# Recognition of a Streptomyces UDP binding domain by a helical minibinder

The target is a UDP binding domain-containing protein from an unclassified Streptomyces, and the sequence shown may be one domain of it. Its binding site is a hydrophobic patch formed by helices and strands, bordered by loops that offer backbone groups and charged side chains.

Target sequence: MVDLAREQVGGNLGGQRITIWGAAFKPDTDDIRDSPALVVAQRLHELGASVTVTDPQALDNARKLHPELDYVDDPIAAVQDADLLLHLTEWPQFSHVDPHRLAARTAIPRVVDGRGTLDPVTWREAGWTFCVLGRP

Starting binder sequence: SPRERERTLKQFAPLVARIMIEQHQKLLREPEEGPDAGSPEGQRRKRELRREIRTAQRALAELQRELAQM

A model of the two together, with the target as the first chain:
């Protein structure tokens, strides 16, 4: 799987600043066991990306398991100078963030919604390039 | 440029989708352990994992078609 990922993105993510919204397995827990968000974070870091993770409850647990990643408590601050945002745990706190204010903090306002809980119309009107993976 | 932003996003999104599919398939194949094995909660979790896999596979197939047209 890592080799196929390399082929698709040119083999190295060095210089890419990626922010992940989510660390917990699901909302309302600090449980990170089998978290897809942390698997994605680890894999992108292995490919050379600078990965920053934010989560309302699970950062202490995530930091213990993956000390090599960067962690930021505030989801708005977490996207500072980001080239890509990945929304991977569907916390209500994330869907309530104003995408206009968020876009102003990024280097490039691009987002992948892995959970399908962000409103594509609102985010695109705020200037985001938007892709969804978790549609209902 | 908006065009370059979209192209780059459509190159990253399949990578994310593949990682998530692989992780969910791994979880679905692992034996359940602990007191929740075979429970209604465990069955709900398996149905959610299968749904997540199907959704991501559809998204991946759509992204691959869009990339082939770019």
């Amino acid at each position: 799987m890592v080799d196929l990922a390399r082929e698709q993105v040119g083999g190295n993510l060095g210089g890419q600043r990626i922010t992940i919204w989510g660390a917990a397995f699901k909302p309302d827990t600090d449980d990170i066991r089998d978290s897809p968000a942390l698997v994605v974070a680890q894999r992108l870091h292995e490919l050379g990306a600078s990965v920053t993770v934010t989560d309302p409850q699970a950062l202490d647990n995530a930091r213990k398991l993956h000390p090599e990643l960067d962690y930021v408590d505030d989801p708005i601050a977490a996207v500072q100078d980001a080239d890509l945002l990945l929304h991977l745990t569907e916390w209500p706190q994330f869907s309530h963030v104003d995408p206009h204010r968020l876009a102003a903090r990024t280097a490039i306002p691009r987002v992948v919604d892995g959970r399908g809980t962000l409103d594509p119309v609102t985010w695109r009107e705020a200037g985001w390039t938007f892709c969804v993976l978790g549609r209902p | 440029s908006p065009r370059e932003r979209e192209r780059t996003l459509k190159q990253f999104a399949p990578l994310v989708a593949r990682i998530m599919i692989e992780q969910h398939q791994k979880l679905l194949r692992e034996p359940e352990e602990g007191p929740d094995a075979g429970s209604p909660e465990g069955q709900r979790r398996k149905r959610e994992l299968r749904r997540e896999i199907r959704t991501a596979q559809r998204a991946l197939a759509e992204l691959q078609r869009e990339l082939a047209q770019m």

The binder has 70 residues. Its first helix runs across the patch, from target L13 and L84, past L86 and V40, to D34 and P36. Its second helix covers the target's C-terminal segment around L133. Each step makes substitutions in the parent sequence, meaning the best design so far, and is judged against it. All gains, losses and neutral results described here are computed estimates rather than measurements, as are the structures.

## The first helix and the hydrophobic patch

Step 1 makes L9W and L15F, and predicted affinity falls sharply. Binder L9 lies against target R110, V112 and C131; tryptophan keeps these neighbours and reaches L84 and V111. Binder F15 adds target L47, but binder R5 and T8 stop packing against R110. The larger rings may disturb the seating of the helix, though neither can be blamed alone.

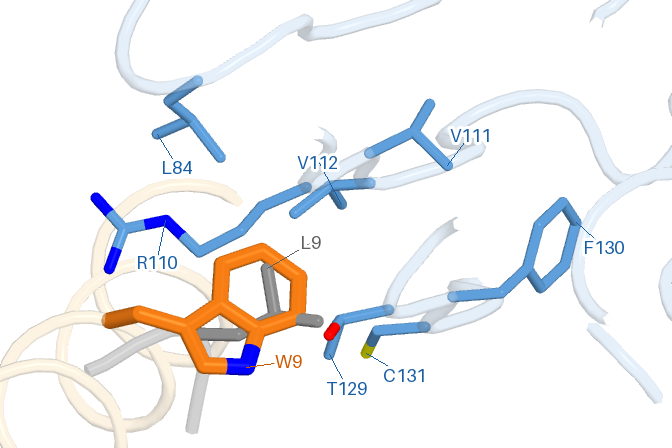
L9W, with the old side chain in gray, the new in orange, and target residues including L84, R110 and V112 in blue. Throughout, dashed lines are the polar contacts of just the one model drawn; some don't hold up in repeat predictions, and the text doesn't count them.

In step 2, E6R with H24I underperforms badly in silico. In the parent sequence, binder E6 only grazes target T129, while H24 rests on target P36. The variant cannot be placed reliably on the target, so contacts cannot explain the loss.

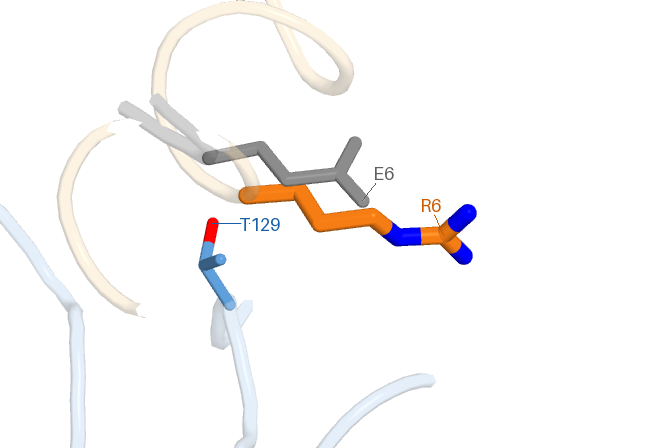
E6R beside target T129.

Step 3 combines A17Y, Q23H and L63Q, leaving predicted affinity about level. Histidine keeps the glutamine's hydrogen bond to the target D34 backbone and adds packing against D34 and P36. Binder Y17 stays on target L133, whereas Q63 largely gives up target C131. Gains and losses may cancel, and the parent sequence is retained.

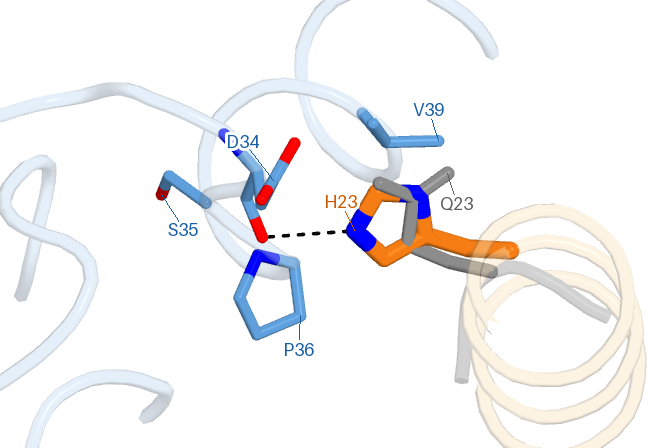
Q23H with target D34, S35, P36 and V39.

With V16F and R18K, step 4 brings a steep fall in predicted affinity. Binder V16 normally sits against target L86 and L133, and R18 hydrogen-bonds to target Q8. A phenyl ring may be too large for the valine's space, but no dependable model of the complex emerges to confirm this.

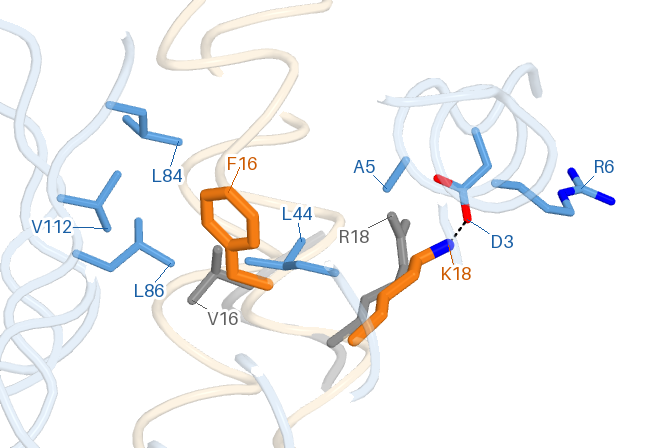
V16F and R18K among target residues including A5, L44, L86 and V112.

Step 5, F12N with L27F, also falls far below the parent sequence in silico. Binder F12 nestles among target L13, Q16, I18 and L84, and L27 touches target D34. The variant's placement is uncertain, although a small polar amide is plausibly a poor match for the mostly hydrocarbon pocket around position 12.

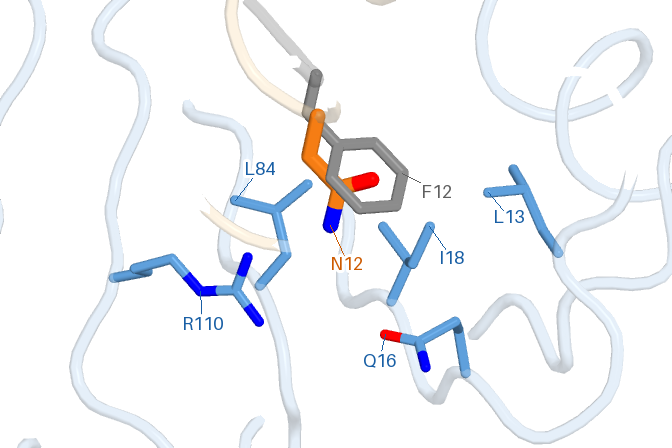
F12N with target L13, Q16, I18, L84 and R110.

Step 6 makes Q11A and F12L, and predicted affinity rises. Leucine keeps the ring's contacts with target L13, I18 and L84, while binder position 11 remains at the fringe of target V9. No new contact accounts for the gain; the pocket may simply accommodate an aliphatic side chain more easily. Both substitutions enter the parent sequence.

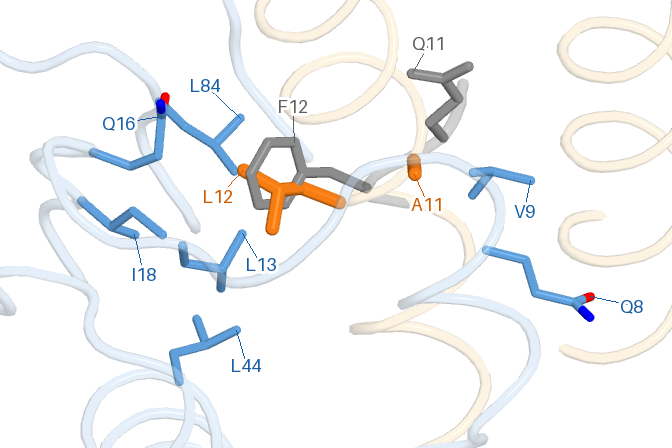
F12L and Q11A near target V9, L13, I18 and L84.

## The loops bordering the patch

In step 7, Q23H and T55E together outperform the parent sequence in silico and are kept. Histidine again preserves the hydrogen bond to the target D34 backbone and the contact with V39, while laying its ring against D34 and P36. Binder E55 meets target G134, as threonine did. The added ring packing is a plausible contributor, perhaps masked by its companions in step 3, but the glutamate may also matter.

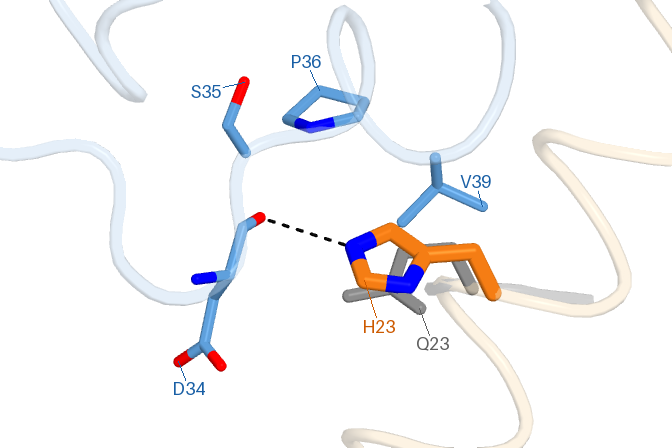
Q23H alongside target D34, S35, P36 and V39.

Step 8 introduces T8Q, L12I and R45Y, raising predicted affinity. Where threonine scarcely reached the target, binder Q8 hydrogen-bonds to target Q16 and to the backbone of V9 and N12. A longer amide that both donates and accepts hydrogen bonds suits such a loop. Binder I12 keeps target L13 and L84, and Y45 exchanges a salt bridge with target D34 for packing against F25. All three are carried forward, their separate shares unknown.

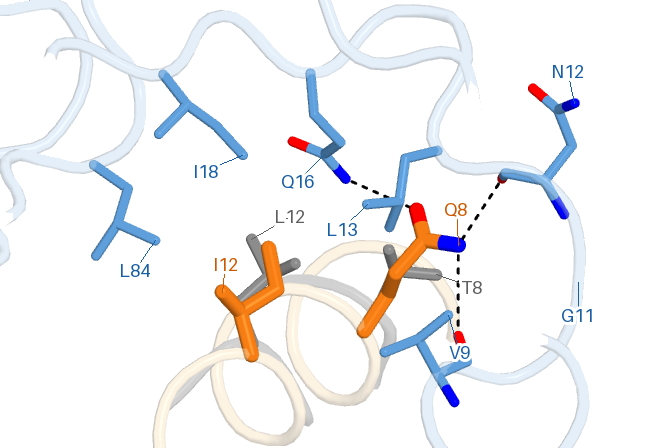
T8Q and L12I with target V9, N12, L13, Q16 and L84.

## The strands and the C-terminal segment

Predicted affinity drops steeply only for a whole variant, and in step 9 that variant is A17W with I19M.

Binder A17 touches target L133, and tryptophan extends to V112, D113 and G114, while binder V16 loses L133. Methionine adds target L44 to the isoleucine's V40 and R43. The bulky indole may wedge the helix away from its preferred position despite the extra contact.

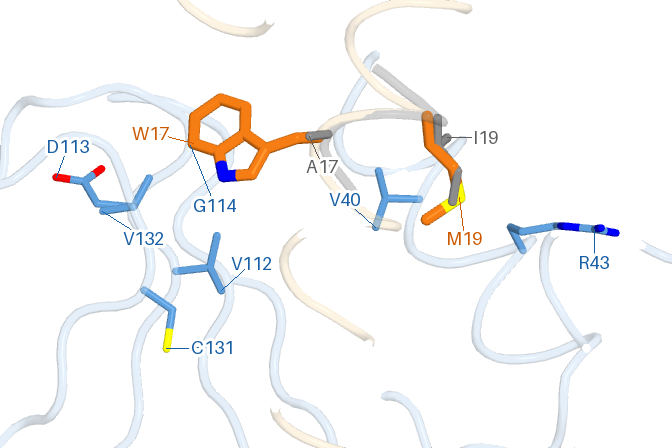
A17W and I19M near target V40, R43, V112 and G114.

Step 10 pairs L9F with E55D and underperforms in silico. Binder position 9 shifts from target Q16 and D83 to the strand surface around L84, V112 and C131, and D55 touches target G134. Meanwhile binder Q8 loses its hydrogen bond to target V9 and its packing with L13. As in step 1, an aromatic residue here may gain contact at its neighbours' expense.

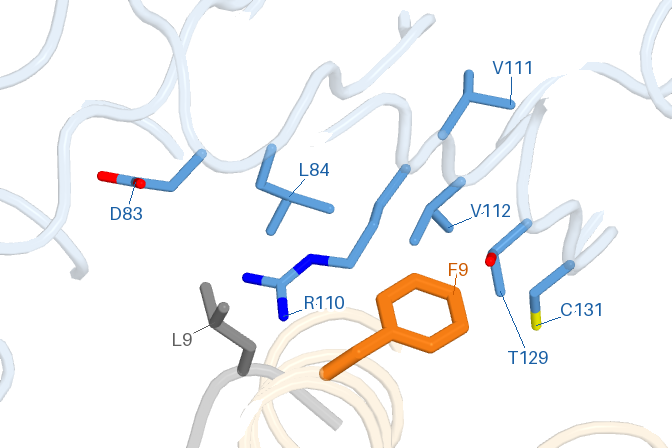
L9F with target D83, L84, R110, V112 and C131.

A13L and M20Q, in step 11, lower predicted affinity greatly. Binder L13 touches target V112, just as alanine did. Binder Q20 hydrogen-bonds to the target G114 backbone, where methionine lay loosely near V40, L88 and L133. That bond may not repay the cost of taking an amide out of water, and contacts lost by binder L15 and L63 suggest some displacement as well.

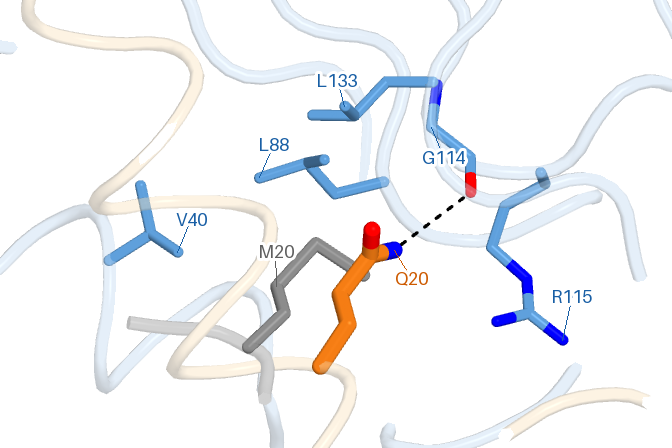
M20Q among target V40, L88, G114, R115 and L133.

Step 12 makes A17L, E55K and A59Y, and the variant underperforms by a wide margin in silico. Binder L17 stays on target L133, Y59 spreads from L133 to G134 and R135, and K55 finds no lasting partner. The salt bridge from binder E52 to target R115 disappears. Enlarging both alanines may crowd target L133, although the charge reversal could also contribute.

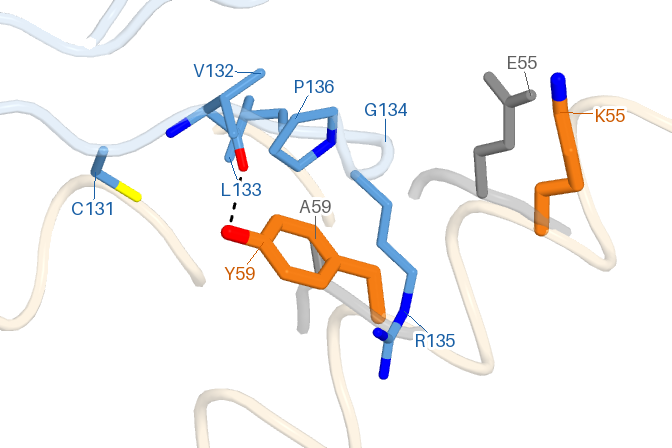
A59Y and E55K along target C131 to P136.

## The edges of the interface

In step 13, A11Q and H23R reduce predicted affinity. Binder Q11 adds contact with target Q8. Arginine keeps the histidine's packing but replaces its backbone hydrogen bond with a salt bridge to target D34. An exposed ion pair may be worth less than that bond, though this step also undoes a substitution from step 6.

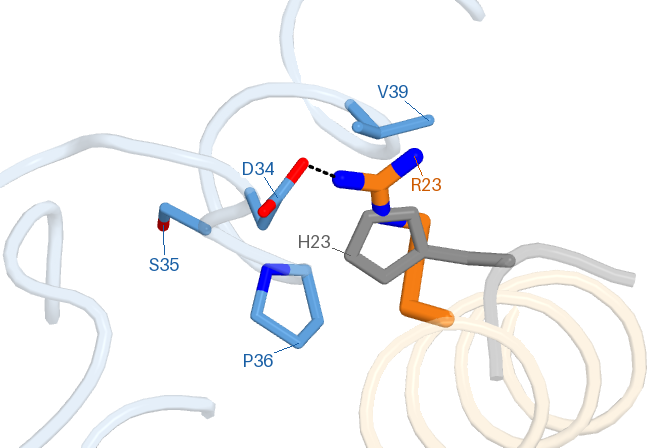
H23R with target D34, S35, P36 and V39.

Step 14 combines R18K, E55K and A59E, and predicted affinity falls. Binder K18 preserves the hydrogen bond to target Q8, K55 lies against target R135, and E59 remains on target L133. Since contacts are retained, mismatched chemistry is a possible cause: one positive charge now adjoins another, and a carboxylate faces a leucine.

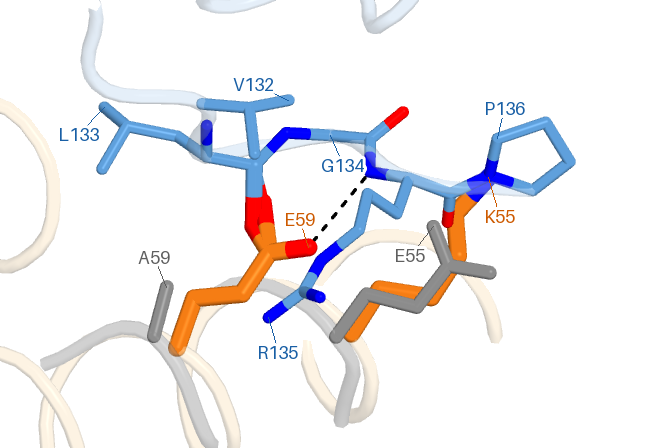
E55K and A59E near target L133, G134 and R135.

The E6Y and L27F variant of step 15 underperforms in silico. Binder E6 by now forms a salt bridge with target R110, which tyrosine only brushes. Binder F27 meets target D34 as leucine did, while H23 loses target V39. Losing the ion pair is a plausible cost, but both designs containing F27 fare poorly, so the cause stays open.

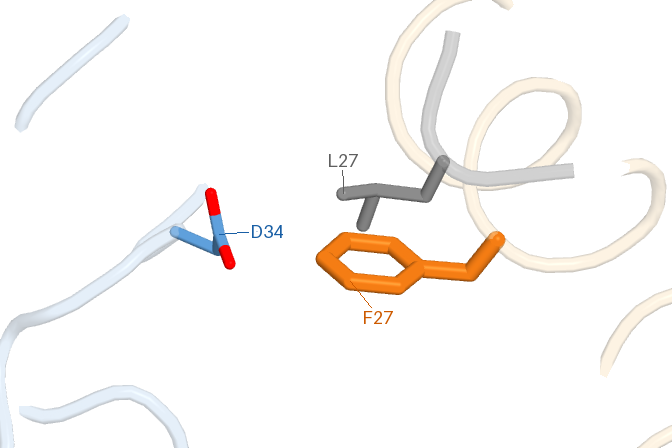
L27F beside target D34.

Step 16, A11L with L63G, leaves predicted affinity essentially unchanged and is not adopted. Binder L11 touches target V9 as alanine did, and G63 gives up target C131. New hydrogen bonds elsewhere, including one from binder Q8 to the target G11 backbone, may offset the lost packing.

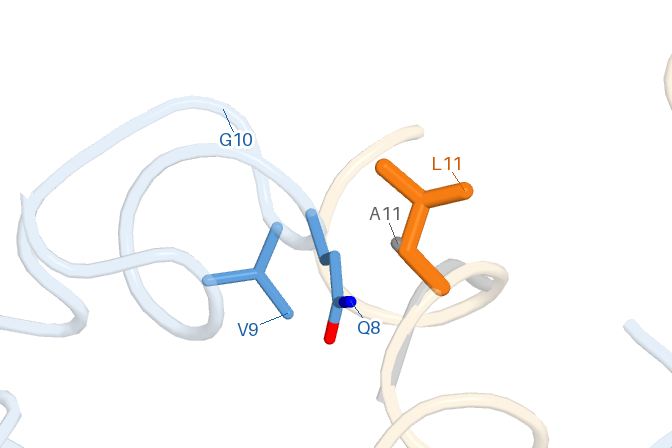
A11L with target Q8, V9 and G10.

## The surfaces around target I108 and R115

With L9R and E52F, step 17 outperforms the parent sequence in silico and replaces it. Binder R9 leaves target Q16 and D83 for I108. Binder F52 trades the salt bridge with target R115 for packing against G134 and R135, whose exposed backbone and long side chain can support a flat ring. Binder I12 also gains target Q16 and I18, and M20 gains V40, so the benefit may lie partly in a better seated first helix.

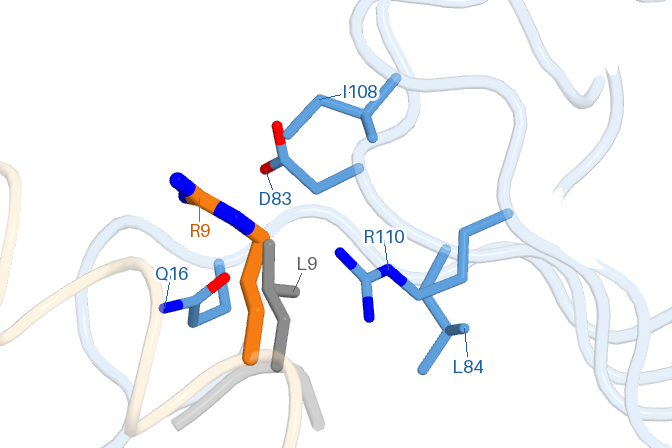
L9R among target Q16, D83, L84, I108 and R110.

Step 18 makes M20A and F52D, and predicted affinity falls sharply. Alanine cannot reach target P36, V40 and L88, which methionine covered. Binder D52 restores a salt bridge to target R115 but abandons G134 and R135, and binder I12 and V16 lose contacts too. The ion pair apparently cannot compensate for so much lost packing.

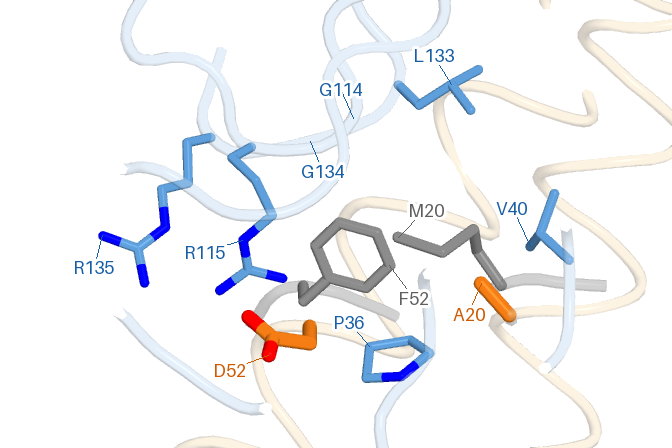
F52D and M20A with target P36, V40, R115, G134 and R135.

## The interface as a whole

The best design is the product of step 17, which far outperforms the starting binder in silico and has a confidently modelled interface. It carries T8Q, L9R, Q11A, F12I, Q23H, R45Y, E52F and T55E.

Final binder sequence: SPRERERQRKAIAPLVARIMIEHHQKLLREPEEGPDAGSPEGQRYKRELRRFIREAQRALAELQRELAQM

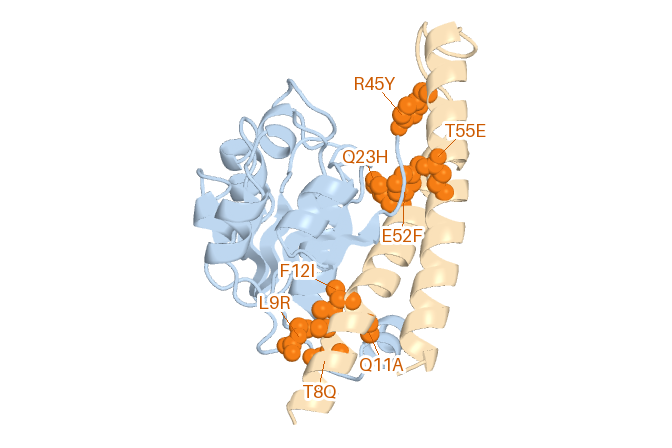
The final complex, with the target in pale blue, the binder in pale orange and side chains that differ from the start as orange spheres.

The predictions favor a first helix with a stripe of medium-sized hydrophobic side chains: binder I12 in the pocket of target L13, I18 and L84, followed by binder L15, V16, I19 and M20. At the ends of this stripe they favor side chains that hydrogen-bond to the target backbone, glutamine at binder position 8 and histidine at 23, with E6 available to pair with target R110. On the second helix, the favored designs place aromatic rings at 45 and 52, against target F25 and the G134 to R135 segment, and glutamate at 55. Binder positions 17 and 59 remain alanine beside target L133.

Because substitutions always come in groups, the cautions are inferences. The predictions disfavor designs with aromatic residues at binder positions 9, 16 or 27, polar residues at 12 or 20, alanine at 20, lysine at 55, or bulk or charge at 59. Larger residues at 17 appear only in neutral or much poorer designs. Overall, computed affinity tends to follow well-fitted hydrophobic packing and hydrogen bonds to the loop backbone more than added bulk or extra salt bridges.